The binder, a 68-residue miniprotein, covers a surface of a Streptomyces 4'-phosphopantetheinyl transferase that runs from an arginine-rich patch, across a charged stretch of strands and loops, to helices bearing aromatic and aliphatic side chains. All structures are computed, and each substitution's effect is judged from the predicted interface rather than measured.

Target: MTVPAGVPPVEIWWAHEGDAAPGLRALLAPPELDRLDRYRLPATARRYLAGRALLRLALGRRLGLPPEQVPLDSSCAGCGGPHGRPRLPARLGPWNASVSHAGVRIGVAVGRGRLGLDVAAHDAALDLTPDSGLVDRALAPIEARALLRLPGRARPGAFARVWARKEAVLKACDVGLSRPPSRLIVTPADEPADVRAAPPELRFAVANLTLRDLERAPTGPGYAVALAHESAGPDGAPPPLRTRDGSALLATAARTNPANPPHGTRGGTQASPERR

Starting binder: MELPDLWSGEDMKEYLSRPGRTIAWLREYLRALRAGLRSDEYDYEDKRAIYMNILVVEHEIERRERRQ

Predicted structure:
Amino acid sequence: MTVPAGVPPVEIWWAHEGDAAPGLRALLAPPELDRLDRYRLPATARRYLAGRALLRLALGRRLGLPPEQVPLDSSCAGCGGPHGRPRLPARLGPWNASVSHAGVRIGVAVGRGRLGLDVAAHDAALDLTPDSGLVDRALAPIEARALLRLPGRARPGAFARVWARKEAVLKACDVGLSRPPSRLIVTPADEPADVRAAPPELRFAVANLTLRDLERAPTGPGYAVALAHESAGPDGAPPPLRTRDGSALLATAARTNPANPPHGTRGGTQASPERR
Amino acid sequence: MELPDLWSGEDMKEYLSRPGRTIAWLREYLRALRAGLRSDEYDYEDKRAIYMNILVVEHEIERRERRQ
């Protein structure tokens, strides 16, 4: 019996920085542990640990590999240094992943082909006024005008939405940090997500991407989420999107890999009944 | 090299308002953020956060200089 092959879903796994239990270190590769140990702020270390553990768990489930054996390469596409987005080797294509974090939220997208996930927190403290200079640094003129037509109270959410859309596309295009987001033009926050214009060097890369807002992402209020992914396969149908519980996945992995407590008695905890 | 603090947008107003956060301090912090963007010690997602922080700090410096 043959079943027609469907387009596999893009799965989006959601977690919280508080999910970063120490036992998750067992899932990371040595270069990732070295980077984890260099962070000076505990919150940054927690987001990195949870994000990389979730990435490895989600990819491991897809590939049938233990998470610590997922072959990730973080080489920068531009300079070869170790600060690039994590990638699978070509022999495991077409699978890909994108990780993002903002505030206390962590998201990992896994799917076929190019992917870019971005989470952006609303920030009412940003100066989103006409005289700001920040709006002009971050947005193209047409985007800035659309933002500034909104009432001031609506601007932080609209800015985060536009920003997340631009970042998602740039991540999917894998162009590194050398491209200012202001040169990529997306639709205004109150319109469906799409790319309106791209610089010439990105037009081919953008042509086959679909950009979506993830309105139902379980981030709660105060976040905007965008996903860029390959448009559909040969028949034109877009892949389905599936939300997954990353916190549950991390909690299970943490229980399987408990960290030793500091300065505790190692042999002092035994079950009361003896058996012989 | 000293690693810069990475703040989400939700915390940036409070961080930049702490005592001792003069324009001179902000310029030094901005230099550290820019060095972080070039550093091999940050992953891709941290560098995206650094980029937004750079924009926010640049704006705050300009805002304070306009008041002078």

## Round 1: H59D

His59, in the binder's third helix, hydrogen-bonds to target Asp127 and the Ser132 backbone and rests against Leu134. With H59D the modelled interaction gets stronger, and this design becomes the current lead. Asp59 hydrogen-bonds to target Ser132 and the backbone of Gly133 and Leu134. A short acceptor probably suits this start of a helix, despite the like charge of Asp127 nearby.

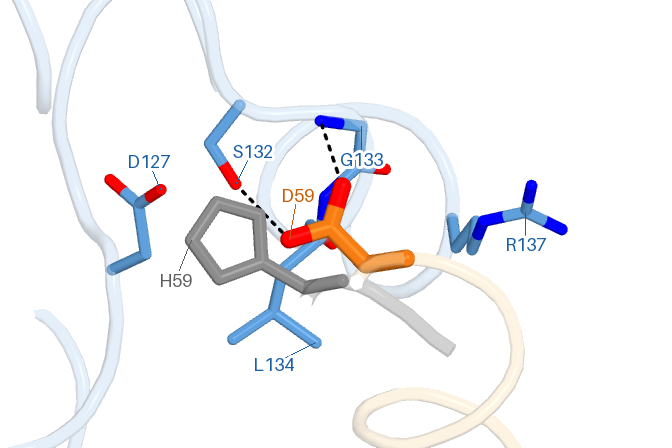
H59D beside target Asp127, Ser132, Gly133, Leu134 and Arg137, with the old side chain gray, the new one orange and target residues blue. Each close-up shows one of several predicted models, with close polar atoms joined by dashes; the text counts only contacts that most of the models share.

## Round 2: S39N

Binder Ser39 lies in a loop and only grazes target His83. S39N is predicted to be helpful and is carried forward. Asn39 makes no lasting target contact, but binder Tyr44 gains a backbone hydrogen bond with target Gly84. The benefit may be indirect, through the shape of the loop.

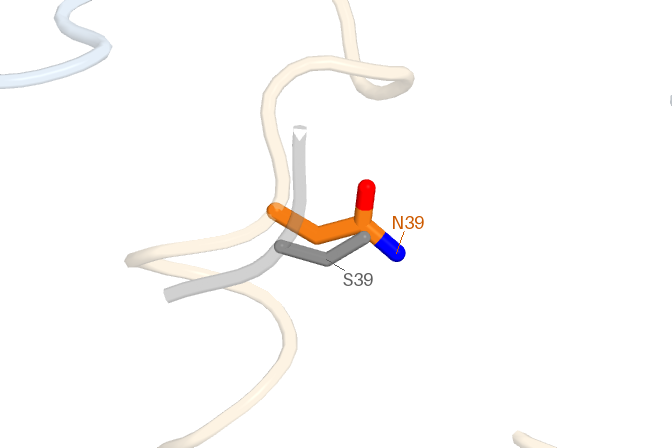
S39N, with no target residue near enough to draw.

## Round 3: E41W

In the same binder loop, Glu41 forms a salt bridge with target Arg38, and its backbone bonds to Arg35. The modelled interface deteriorates with E41W. Tryptophan keeps the backbone bond and lies against Arg38, but cannot pair with its charge. The salt bridge from binder Asp43 to target Arg52 also disappears, suggesting that this basic patch is better served by an acid.

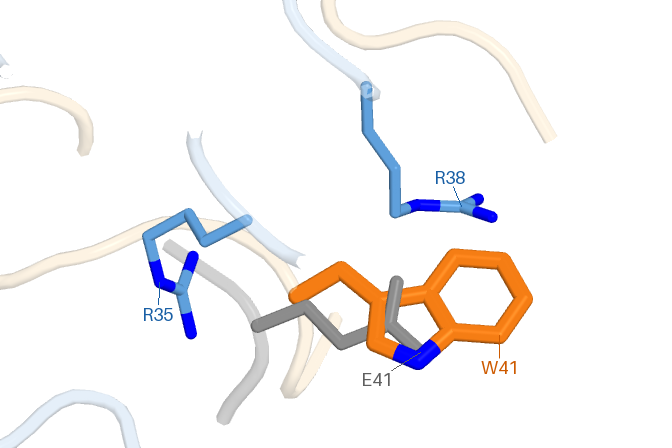
E41W with target Arg35 and Arg38.

## Round 4: D59H

Binder Asp59 bonds to target Ser132 and the Gly133 backbone. Restoring histidine makes the modelled interaction much weaker. His59 bonds instead to target Asp127 and the Leu134 backbone, and the salt bridges to Arg38 and Arg52 are lost. The ring seems to fit this site less well than a short side chain.

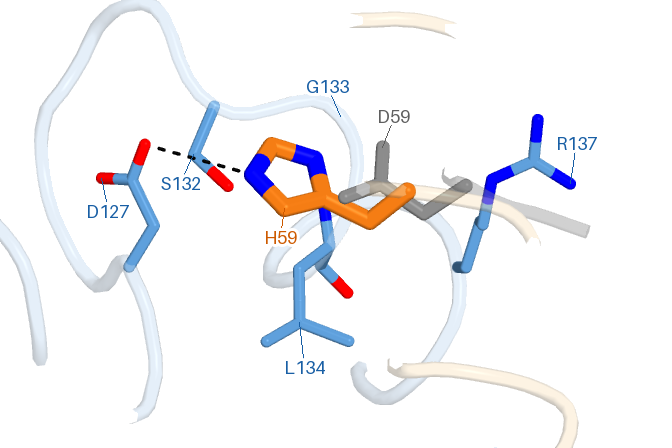
D59H with target Asp127, Ser132, Gly133, Leu134 and Arg137.

## Round 5: D59N

D59N removes the charge from binder Asp59, the partner of target Ser132 and Gly133, while preserving its size. The modelled interface deteriorates sharply, so aspartate stays. Asn59 bonds to the backbone of target Gly133 and Leu134 but misses Ser132, and binder Tyr44 loses its bond to target Gly84. These losses may contribute, though they do not show that the charge itself is needed.

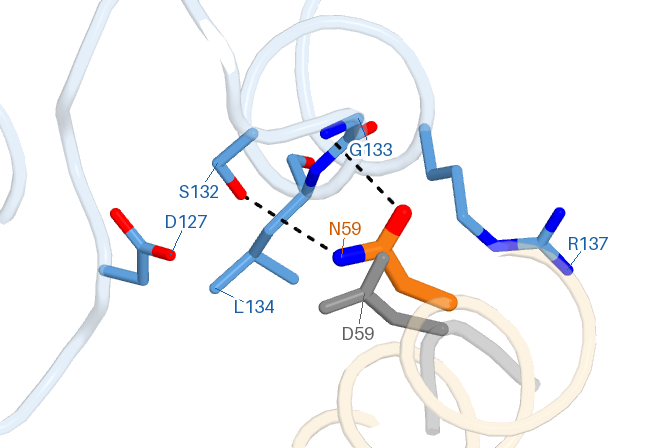
D59N with target Asp127, Ser132, Gly133, Leu134 and Arg137.

## Round 6: Y44E

Binder Tyr44, in the third helix, contacts target Arg85, Lys171 and Leu177, hydrogen-bonds to Glu167 and pairs backbones with Gly84. Y44E is predicted to be harmful. Glu44 only brushes the target and makes neither bond. It probably lacks the ring's packing surface, and it brings negative charge toward target Glu167.

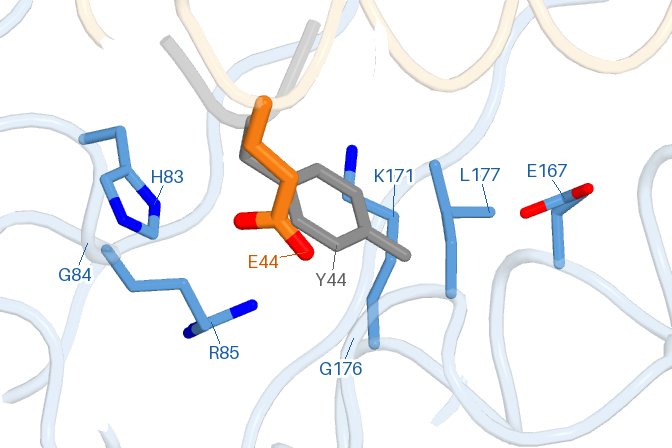
Y44E with target His83, Gly84, Arg85, Glu167, Lys171 and Leu177.

## Round 7: W7Q

Trp7, in the binder's N-terminal loop, has no consistent contact with the target. With W7Q the modelled interaction gets much stronger, making this design the current lead. Gln7 hydrogen-bonds to target Arg47, and binder Asp5 now reaches target Thr44. Trading an unengaged bulky ring for a flexible polar group plausibly lets the loop settle onto the surface.

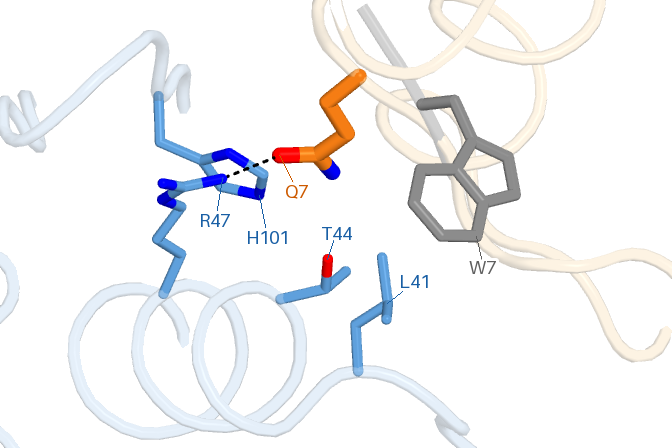
W7Q with target Leu41, Thr44, Arg47 and His101.

## Round 8: G9K

Gly9, in the binder's first helix, bonds through its backbone to target Asp123. G9K is predicted to be very harmful. Despite its complementary charge, Lys9 scarcely meets Asp123, and binder Asp5 loses contact with target Tyr39, Arg40 and Thr44. The close backbone approach may leave no room for a long side chain.

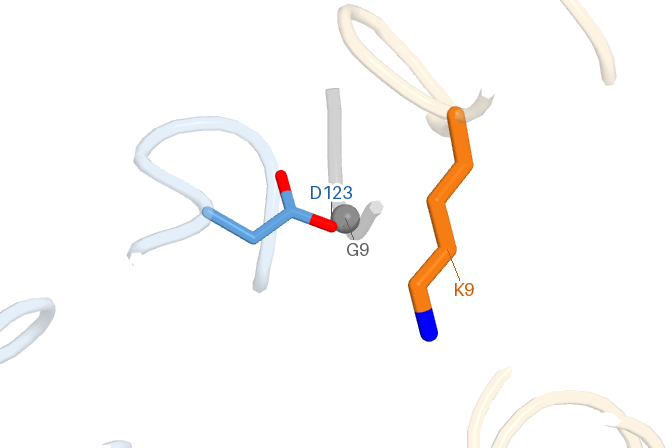
G9K near target Asp123, with the old binder overlaid on the new pose.

## Round 9: E62F

Binder Glu62, late in the third helix, forms a salt bridge with target Arg137. E62F leaves the modelled interface essentially unchanged and is not kept. Phe62 makes only glancing contact with target Asp131, Gly133 and Arg137. The bridge appears dispensable, perhaps because binder Glu58 also pairs with Arg137.

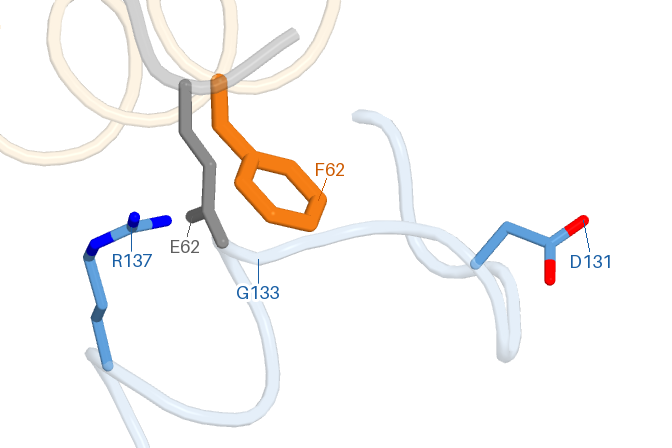
E62F with target Asp131, Gly133 and Arg137.

## Round 10: D5R

Asp5, in the binder's N-terminal loop, sits against target Tyr39, Leu41 and Thr44 and bonds to the Arg40 backbone. The modelled interaction gets far weaker with D5R. Arg5 finds no stable partner, and binder Gln7 loses its bond to target Arg47. A long, positive side chain is likely unwelcome among the target's arginines.

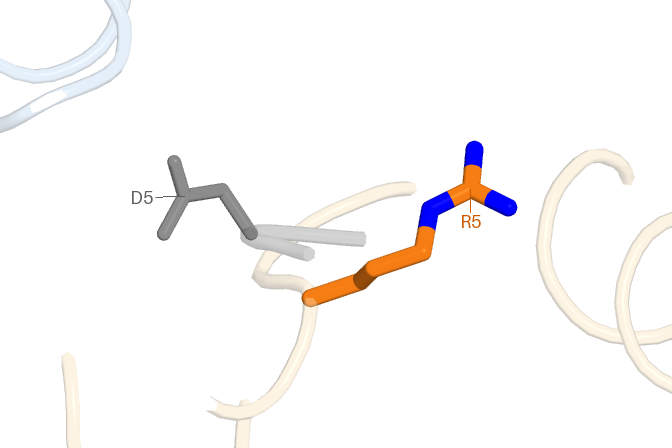
D5R, with the old binder overlaid on the new pose and no target residue near enough to draw.

## Round 11: D43L

Binder Asp43, just before the third helix, forms a salt bridge with target Arg52. Under D43L the modelled interface deteriorates markedly. Leu43 lies against target Arg35 and Tyr48, while binder Asp5 and Gln7 lose their hydrogen bonds to the target. Nonpolar contact apparently cannot replace the charge pair.

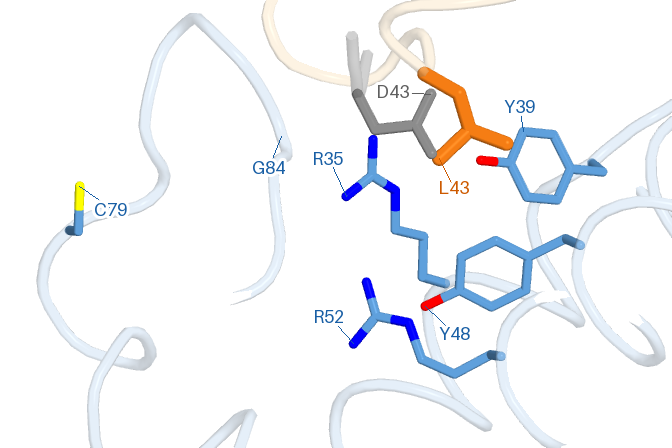
D43L with target Arg35, Tyr39, Tyr48 and Arg52.

## Round 12: L55M

Leu55, in the binder's third helix, nestles against target Arg137 and Ala138. L55M is predicted to be harmful. Met55 additionally reaches target Leu134 and Trp163, but binder Asp59 no longer packs against Leu134. The longer chain may crowd its neighbour, although the contacts give no clear explanation.

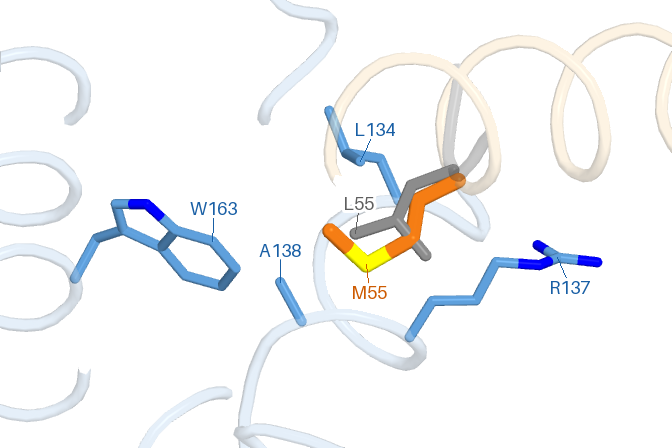
L55M with target Leu134, Arg137, Ala138 and Trp163.

## Round 13: D59N

D59N is tried again, now alongside binder Gln7, with Asp59 still bonded to target Ser132 and Gly133. Here it is predicted to be harmless, though no gain, and aspartate is retained. Unlike in round 5, Asn59 keeps the Ser132 bond as well as bonding to the Gly133 and Leu134 backbone. This suggests that hydrogen-bond geometry matters more than charge, and that tolerance depends on the rest of the binder.

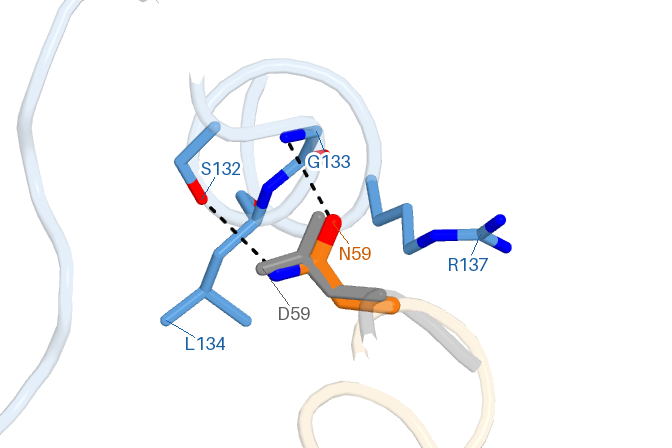
D59N with target Ser132, Gly133, Leu134 and Arg137.

## Round 14: Y44H

Y44H puts a smaller ring in place of binder Tyr44, which bonds to target Gly84 and Glu167 and contacts Arg85, Lys171 and Leu177. The modelled interaction stays about the same, and the current lead stands. His44 preserves both bonds and the packing against Lys171 and Leu177. Unlike glutamate, either polar ring seems able to fill this role.

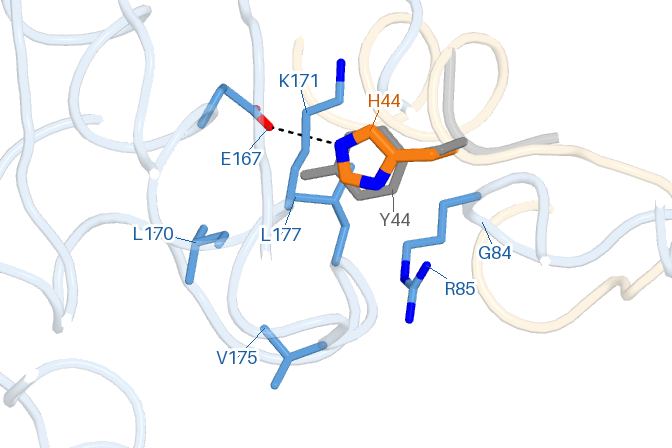
Y44H with target Gly84, Arg85, Glu167, Lys171 and Leu177.

## The resulting design

The best design, from round 7, carries W7Q+S39N+H59D. Its interface is confidently modelled and predicted to be much improved over the start.

Final binder: MELPDLQSGEDMKEYLSRPGRTIAWLREYLRALRAGLRNDEYDYEDKRAIYMNILVVEDEIERRERRQ

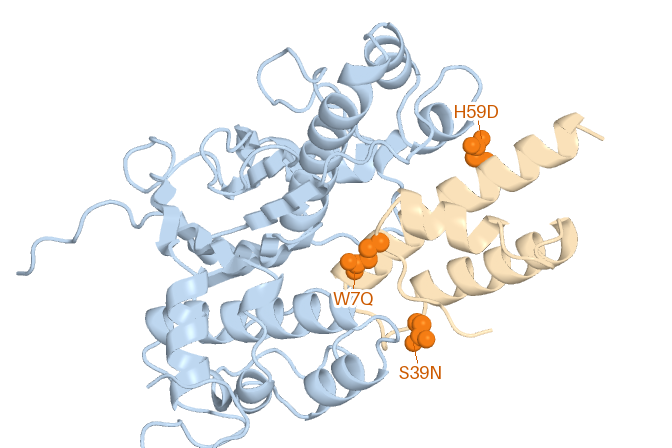
The final complex, with the target pale blue, the binder pale orange and substituted side chains as orange spheres.

## What the predictions favor

At the target's basic patch, the predictions favor acids at binder positions 5, 41 and 43, facing the Arg40 backbone, Arg38 and Arg52 respectively, and glutamine at 7 to meet Arg47. Glycine suits binder position 9, and asparagine at 39 appears to help indirectly.

In the binder's third helix, position 44 favors a hydrogen-bonding ring near target Glu167, and 55 favors leucine over methionine. Position 59 suits a short acceptor for target Ser132 and the adjoining backbone, most reliably aspartate, while 62 tolerates losing its charge. Binder Tyr51 and Met52 cover target Trp163, though neither is varied.

The models argue against tryptophan at binder position 7 or 41, long basic side chains at 5 or 9, leucine at 43, glutamate at 44 and histidine at 59.